# Pairing a minibinder with Group-specific protein

This site on Group-specific protein poses a mixed chemical problem: a strand offers backbone hydrogen bonds, while nonpolar side chains lie among lysines and other polar groups on that strand and a nearby helix. A binder has to cover the greasy surface without leaving buried polar groups unpaired. All structures and binding effects described here are inferred by computation, and none is measured.

Target sequence: MRARYFEYMVSYTFGSYKGNGNGSIILKFNRRINGRMLKKAKDHIEMNNKFQNVVIQNYKLLRECRS

Starting minibinder, 81 residues: HNDPGEREIDRIEEEIVYNGRTYPVRTIFYERNGMIYVVTTVRNADKPDDMVEITQRVSGGMKMGERQARSNIQIALDFLQ

This is the structural model for those sequences.
């Protein structure tokens, strides 16, 4: 069987110098997401956008696919 | 992505050497409903099933999108370690 990929919508809230907000990002991996990966995503969102206090609100598997 | 409502704007394929390993990187910009999205896909050349793909909506135009894509490459590499 070819490799499985798992695509997630990750929703979050954040603070910034302009105020609070929310956002989402789509991440696809060759394994199911876990707590360590969620922490990396939080840190990435904070660093990449200069957001503060990012909180992952939820994550949802959108699809599993092969190839 | 191959969805019918998406229009590919630009596509960049490159290889990056990181920690002694080669990682093919694909960056695609597409437009859907007046919004620009960037898709960054990084694979391990030695183990192609190891991959990370990041999709984000781009705000601030293509220059910001290019900066976002470069940042996403580093994050994807971090996931692949």
């Amino acid at each position: 069987m070819r490799a499985r990929y798992f695509e997630y919508m990750v929703s979050y809230t954040f603070g910034s110098y302009k105020g609070n907000g929310n956002g989402s990002i789509i991440l696809k991996f060759n394994r199911r997401i876990n707590g360590r990966m969620l922490k990396k995503a939080k840190d990435h969102i904070e660093m990449n956008n200069k957001f503060q206090n990012v909180v992952i609100q939820n994550y949802k598997l959108l699809r599993e696919c092969r190839s | 992505h191959n969805d019918p409502g998406e229009r590919e704007i630009d596509r960049i394929e490159e290889e990056i050497v990181y920690n002694g390993r080669t990682y093919p990187v694909r960056t695609i910009f597409y437009e859907r409903n007046g919004m620009i999205y960037v898709v960054t896909t990084v694979r391990n050349a030695d183990k192609p099933d190891d991959m990370v793909e990041i999709t984000q909506r781009v705000s601030g135009g293509m220059k910001m999108g290019e900066r976002q894509a470069r940042s996403n490459i580093q994050i994807a590499l971090d996931f692949l370690q």

Each variant is compared with the working design, the best so far, and its replacements are discarded unless stated otherwise.

## The binder's helix and fourth strand

With Ser71 to Tyr and Ile75 to His, the modelled interface deteriorates sharply. Originally these helix residues hydrogen-bond to target Asn48 and rest against target His44, respectively. The variant has no reliable pose, perhaps because the new rings fit poorly between the helices.

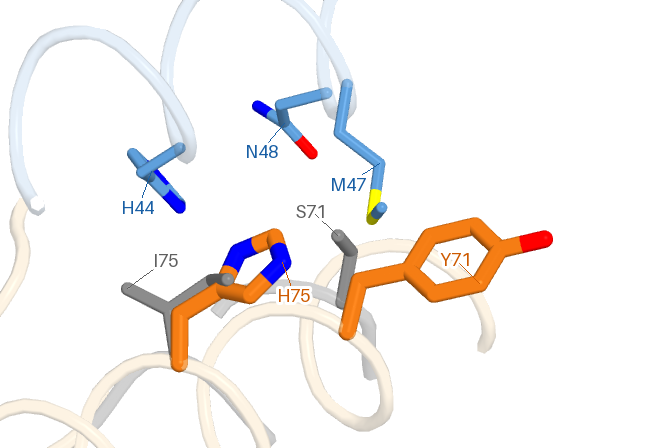
Ser71 to Tyr and Ile75 to His near target His44, Met47 and Asn48, with old side chains gray, new ones orange and target residues blue. In every panel, a dashed line is a polar contact in that particular model; a bond that most other predictions lack is treated as absent in the text.

Glu53 to Trp with Gln68 to Thr makes the interface much worse. Binder Glu53, on the fourth strand, holds target Lys28 through backbone pairing, packing and a salt bridge, whereas helix residue Gln68 only grazes the target. Tryptophan cannot supply the charge, and no dependable pose emerges.

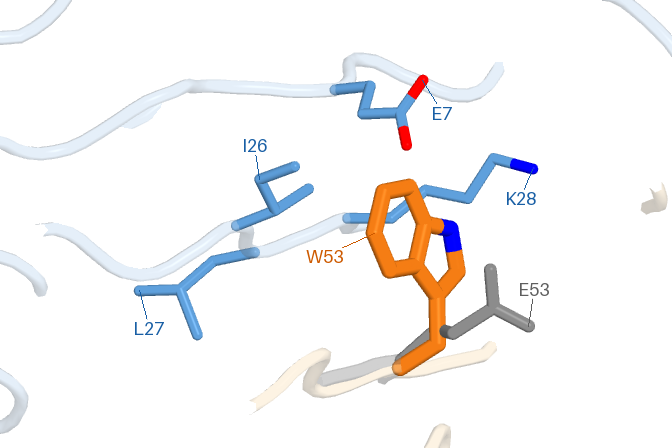
Glu53 to Trp, overlaid on the earlier pose, near target Glu7 and Lys28.

The interface deteriorates with Asp78 to Gln and Phe79 to Ile. Binder Gln78 keeps a backbone hydrogen bond to target Lys40 but loses the salt bridge. Binder Phe79 spans target Phe29, Met37 and Lys40, while the smaller isoleucine meets only Leu27. Either loss could matter.

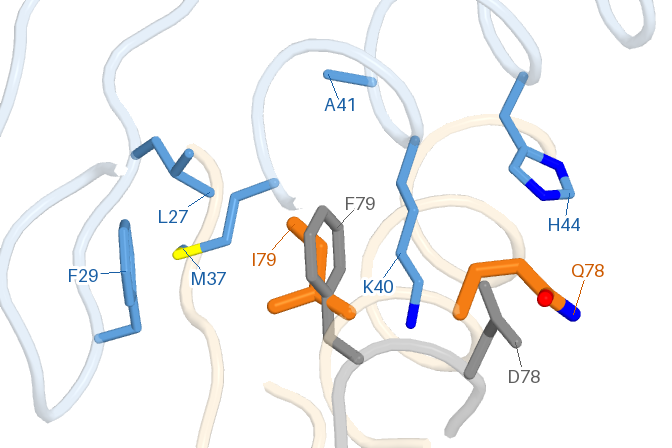
Asp78 to Gln and Phe79 to Ile near target Leu27, Phe29, Met37 and Lys40.

Glu53 to Thr plus Asn72 to Lys brings a large deterioration, leaving the binder's placement uncertain. Threonine suits strands but cannot form a salt bridge with target Lys28. The original helix residue Asn72 only brushes target His44 and Asn48.

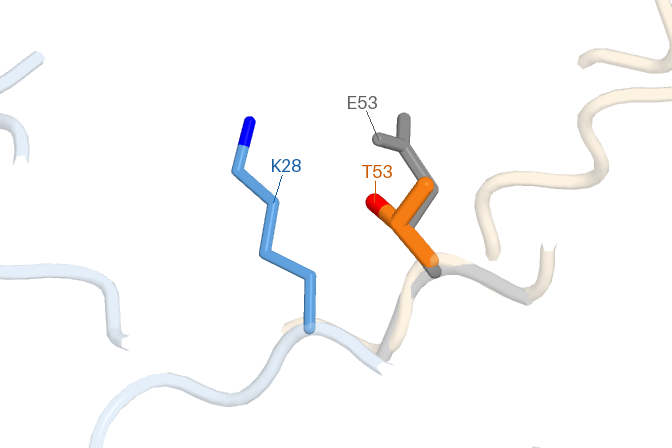
Glu53 to Thr, overlaid on the earlier pose, beside target Lys28.

## The fourth strand and the preceding loop

Replacing Val52 with Tyr and Glu53 with Asp worsens the interface greatly. No trustworthy pose remains. Tyrosine may crowd target Phe29, where valine sits, and aspartate may be too short to reach target Lys28.

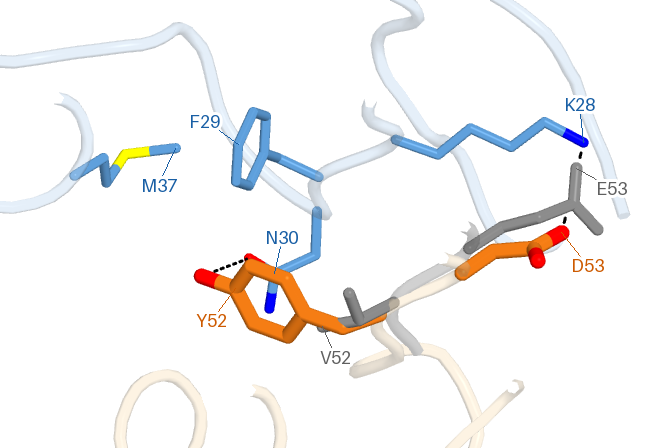
Val52 to Tyr and Glu53 to Asp near target Lys28 and Phe29.

Pro48 to Tyr with Glu53 to Asp also causes a steep deterioration, without a settled pose. The loop proline hardly meets target Tyr5, though it may shape the loop. Together, the aspartate variants suggest that negative charge alone is insufficient at binder position 53.

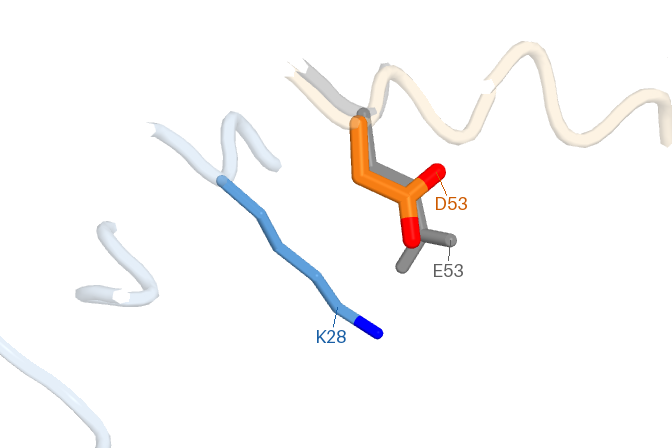
Glu53 to Asp beside target Lys28.

For Asp49 to Phe and Asn72 to Thr, the interface deteriorates. Binder loop residue 49 still lies against target Ala3 but loses its backbone hydrogen bond to target Asn30. Binder Thr72 makes no lasting contact.

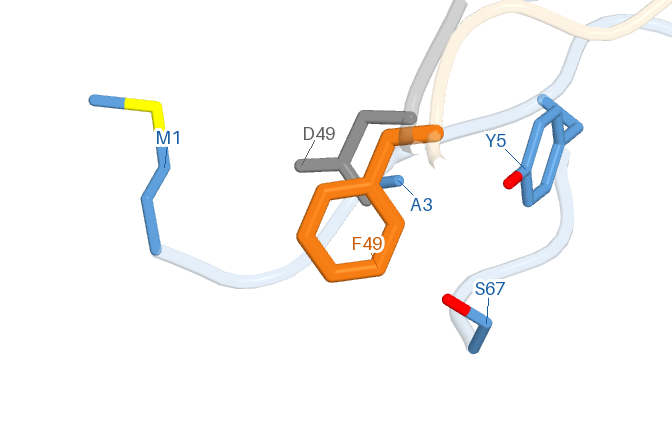
Asp49 to Phe near target Ala3, Tyr5 and Ser67.

## The contact face and its surroundings

Tyr37 to Arg with Glu66 to Arg improves the modelled interface, and both enter the working design. Neither position, on the third strand and helix respectively, steadily touches the target before or after, so direct contacts do not explain the gain. Elsewhere, binder Asp78 gains a hydrogen bond to target His44 and binder Phe79 reaches target Ala41, while binder Met51 leaves target Phe29.

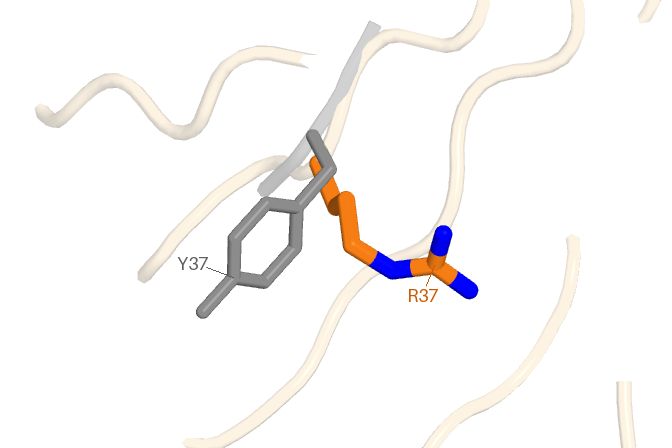
Tyr37 to Arg, with no target residue close enough to draw.

The interface deteriorates severely with Glu53 to Leu and Asp78 to Leu. These remove the carboxylates that engage target Lys28 and His44, and no reliable pose is found. Nonpolar bulk appears a poor substitute at one or both sites.

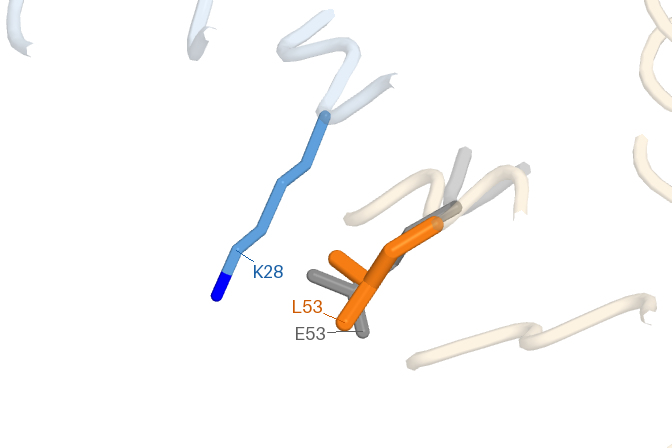
Glu53 to Leu beside target Lys28.

Met51 to Glu with Phe79 to Ile produces a large deterioration. Binder Met51 lies against target Tyr5 and Lys28, whereas glutamate scarcely reaches the surface. Binder Ile79 contacts target Leu27, Phe29 and Met37 but gives up Lys40 and Ala41. The hydrogen bond from binder Arg43 to target Tyr5 also disappears.

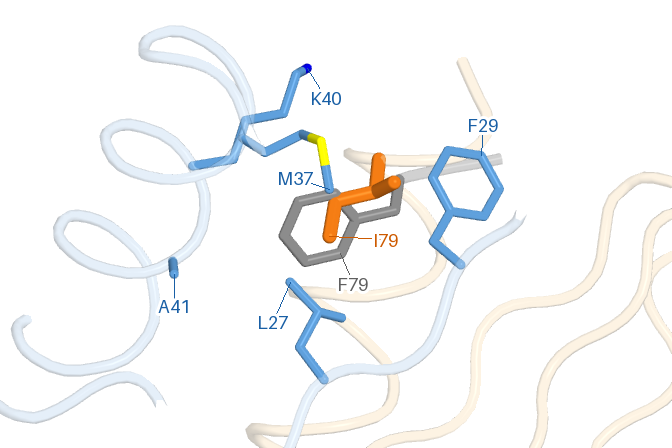
Phe79 to Ile among target Leu27, Phe29, Met37, Lys40 and Ala41.

With Tyr18 to Phe and Ile54 to Val, the interface improves, and both are kept. Binder position 18, on the first strand, has no steady target contact, and valine preserves isoleucine's packing against target Ile25 and Leu27. Binder Asp49 gains a backbone hydrogen bond to target Tyr5, possibly reflecting a better-seated strand.

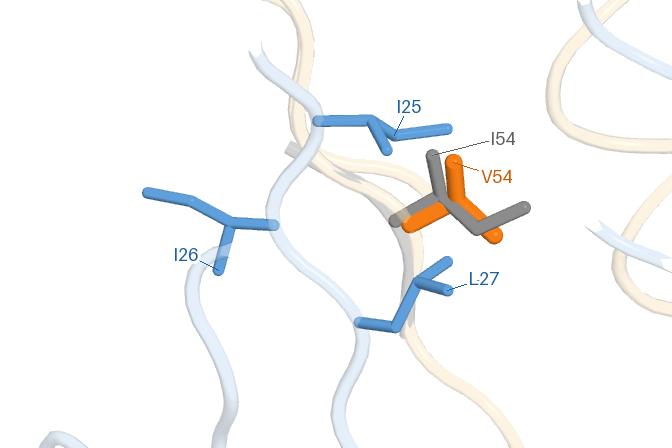
Ile54 to Val beside target Ile25, Ile26 and Leu27.

## Along the paired strands

Asp50 to Asn plus Glu53 to Asn makes the interface far worse, with no credible pose. Binder Asp50 now only skims target Asn30. Neutralizing binder Glu53 should relieve repulsion from nearby target Glu7, but apparently any relief is outweighed, perhaps by poorer contact with target Lys28.

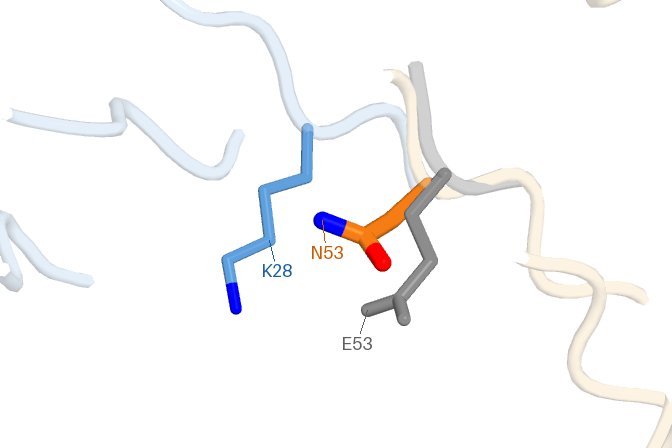
Glu53 to Asn, overlaid on the earlier pose, beside target Lys28.

A large deterioration follows Val52 to Asp with Glu53 to Phe. The pose is unresolved, but the pair inverts the local chemistry, putting charge where the binder meets target Phe29 and removing it beside target Lys28.

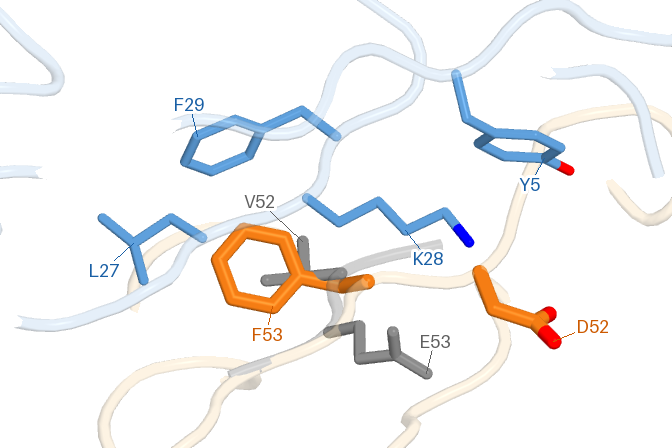
Val52 to Asp and Glu53 to Phe, overlaid on the earlier pose, near target Lys28 and Phe29.

Thr55 to Met and Gln56 to Met together worsen the interface. Binder residue 55 still pairs with target Ile26, and binder residue 56 still touches target Ile25, so the contacts leave this unexplained. Losing threonine's preference for strands may contribute.

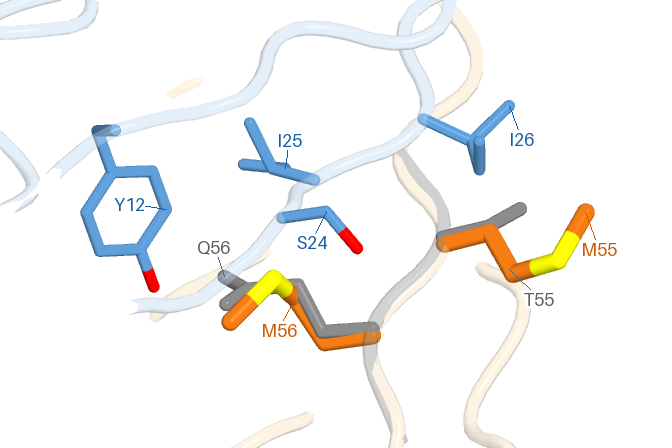
Thr55 to Met and Gln56 to Met near target Tyr12, Ser24, Ile25 and Ile26.

## Across the strand and helix contacts

The modelled interface improves with Gln56 to Lys and Ile75 to Met, and both carry forward. Lysine keeps the contact with target Ile25 and adds hydrogen bonds to target Tyr12 and the Ser24 backbone. Methionine retains target His44 and also reaches Ile25. Binder Asp78 regains its salt bridge to target Lys40, although binder Ser71 loses its hydrogen bond to target Asn48. The extra reach of either replacement could be responsible.

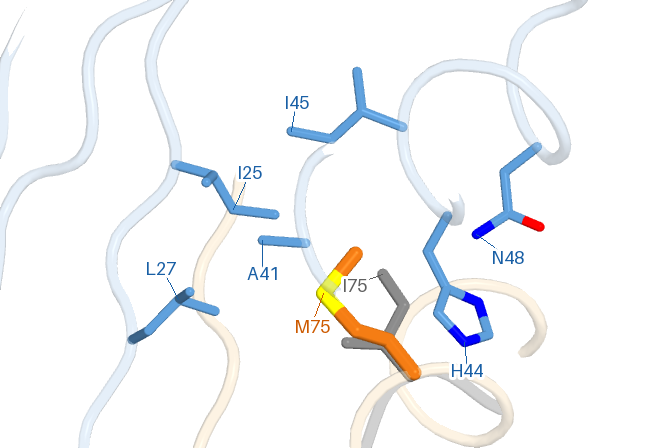
Ile75 to Met near target Ile25, Leu27 and His44.

Met51 to Lys with Gln74 to His degrades the interface substantially. Lysine stays against target Tyr5 but leaves target Lys28, plausibly through charge repulsion, and binder Arg43 loses its hydrogen bond to that tyrosine. Binder helix position 74 remains marginal to the site.

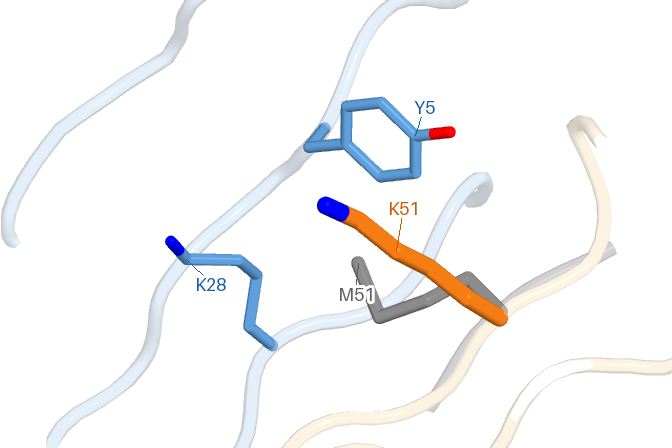
Met51 to Lys beside target Tyr5 and Lys28.

Under Glu53 to Met and Thr55 to Tyr, the interface deteriorates greatly. Both positions keep their backbone pairing and packing, with target Lys28 and Ile26 respectively. However, binder Arg43 loses its bond to target Tyr5, binder Lys56 leaves target Ile25, and the salt bridge to target Lys40 breaks. Strand pairing alone seems insufficient.

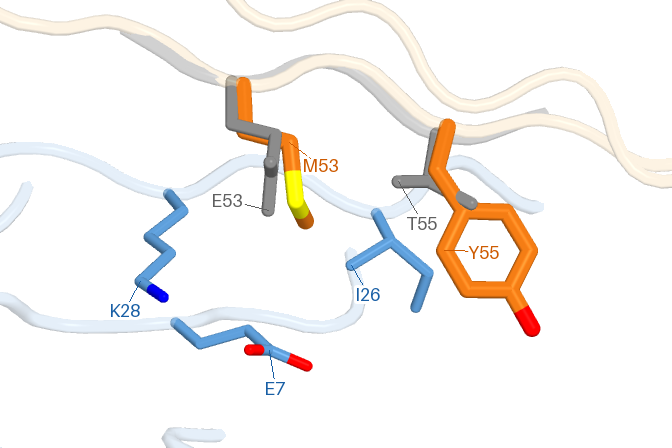
Glu53 to Met and Thr55 to Tyr near target Glu7, Ile26 and Lys28.

Asp50 to Glu with Phe79 to Tyr leaves the interface much worse. The binder adopts a different pose in which neither residue holds a target contact. Binder Phe79 occupies a largely nonpolar pocket, which may not accommodate tyrosine's hydroxyl.

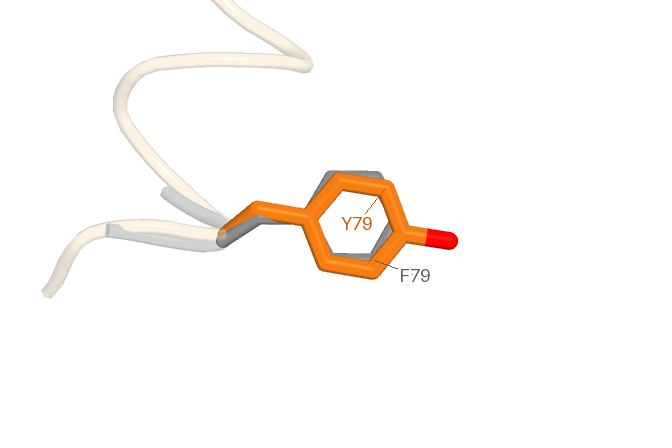
Phe79 to Tyr, with the old binder overlaid on the new pose and no target residue close enough to draw.

## The whole interface

The best design combines Tyr18 to Phe, Tyr37 to Arg, Ile54 to Val, Gln56 to Lys, Glu66 to Arg and Ile75 to Met. Its interface is confidently modelled and is predicted to be far better than that of the start.

Final sequence: HNDPGEREIDRIEEEIVFNGRTYPVRTIFYERNGMIRVVTTVRNADKPDDMVEVTKRVSGGMKMGRRQARSNIQMALDFLQ

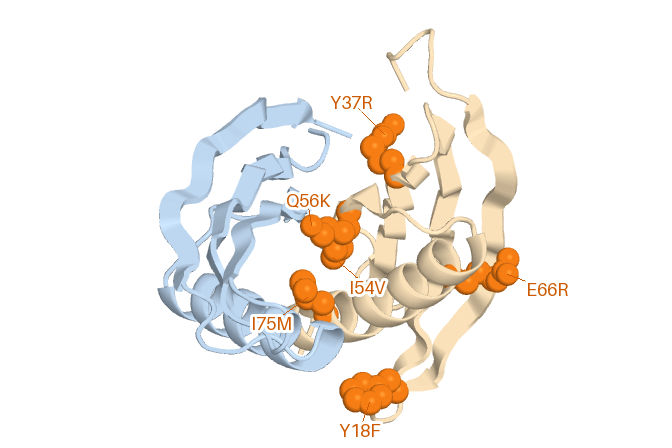
The final complex, with the target pale blue, the binder pale orange and side chains that differ from the start as orange spheres.

The predictions favor a binder strand that pairs with target Ile26 and Lys28 through Thr55 and Glu53. Around it, binder Met51, Val52 and Val54 provide nonpolar packing, while Arg43, Asp49 and Lys56 supply hydrogen bonds. On the binder's helix, they favor a flexible nonpolar Met75, an acidic Asp78 facing target Lys40 and His44, and Phe79 in the pocket formed by target Leu27, Phe29, Met37, Lys40 and Ala41.

They disfavor every tested substitute for binder Glu53, charge at positions 51 and 52, loss of the acid at 78, and isoleucine or tyrosine at 79. Because the replacements come in pairs, each single-position preference is an inference, with the most consistent support for glutamate at 53.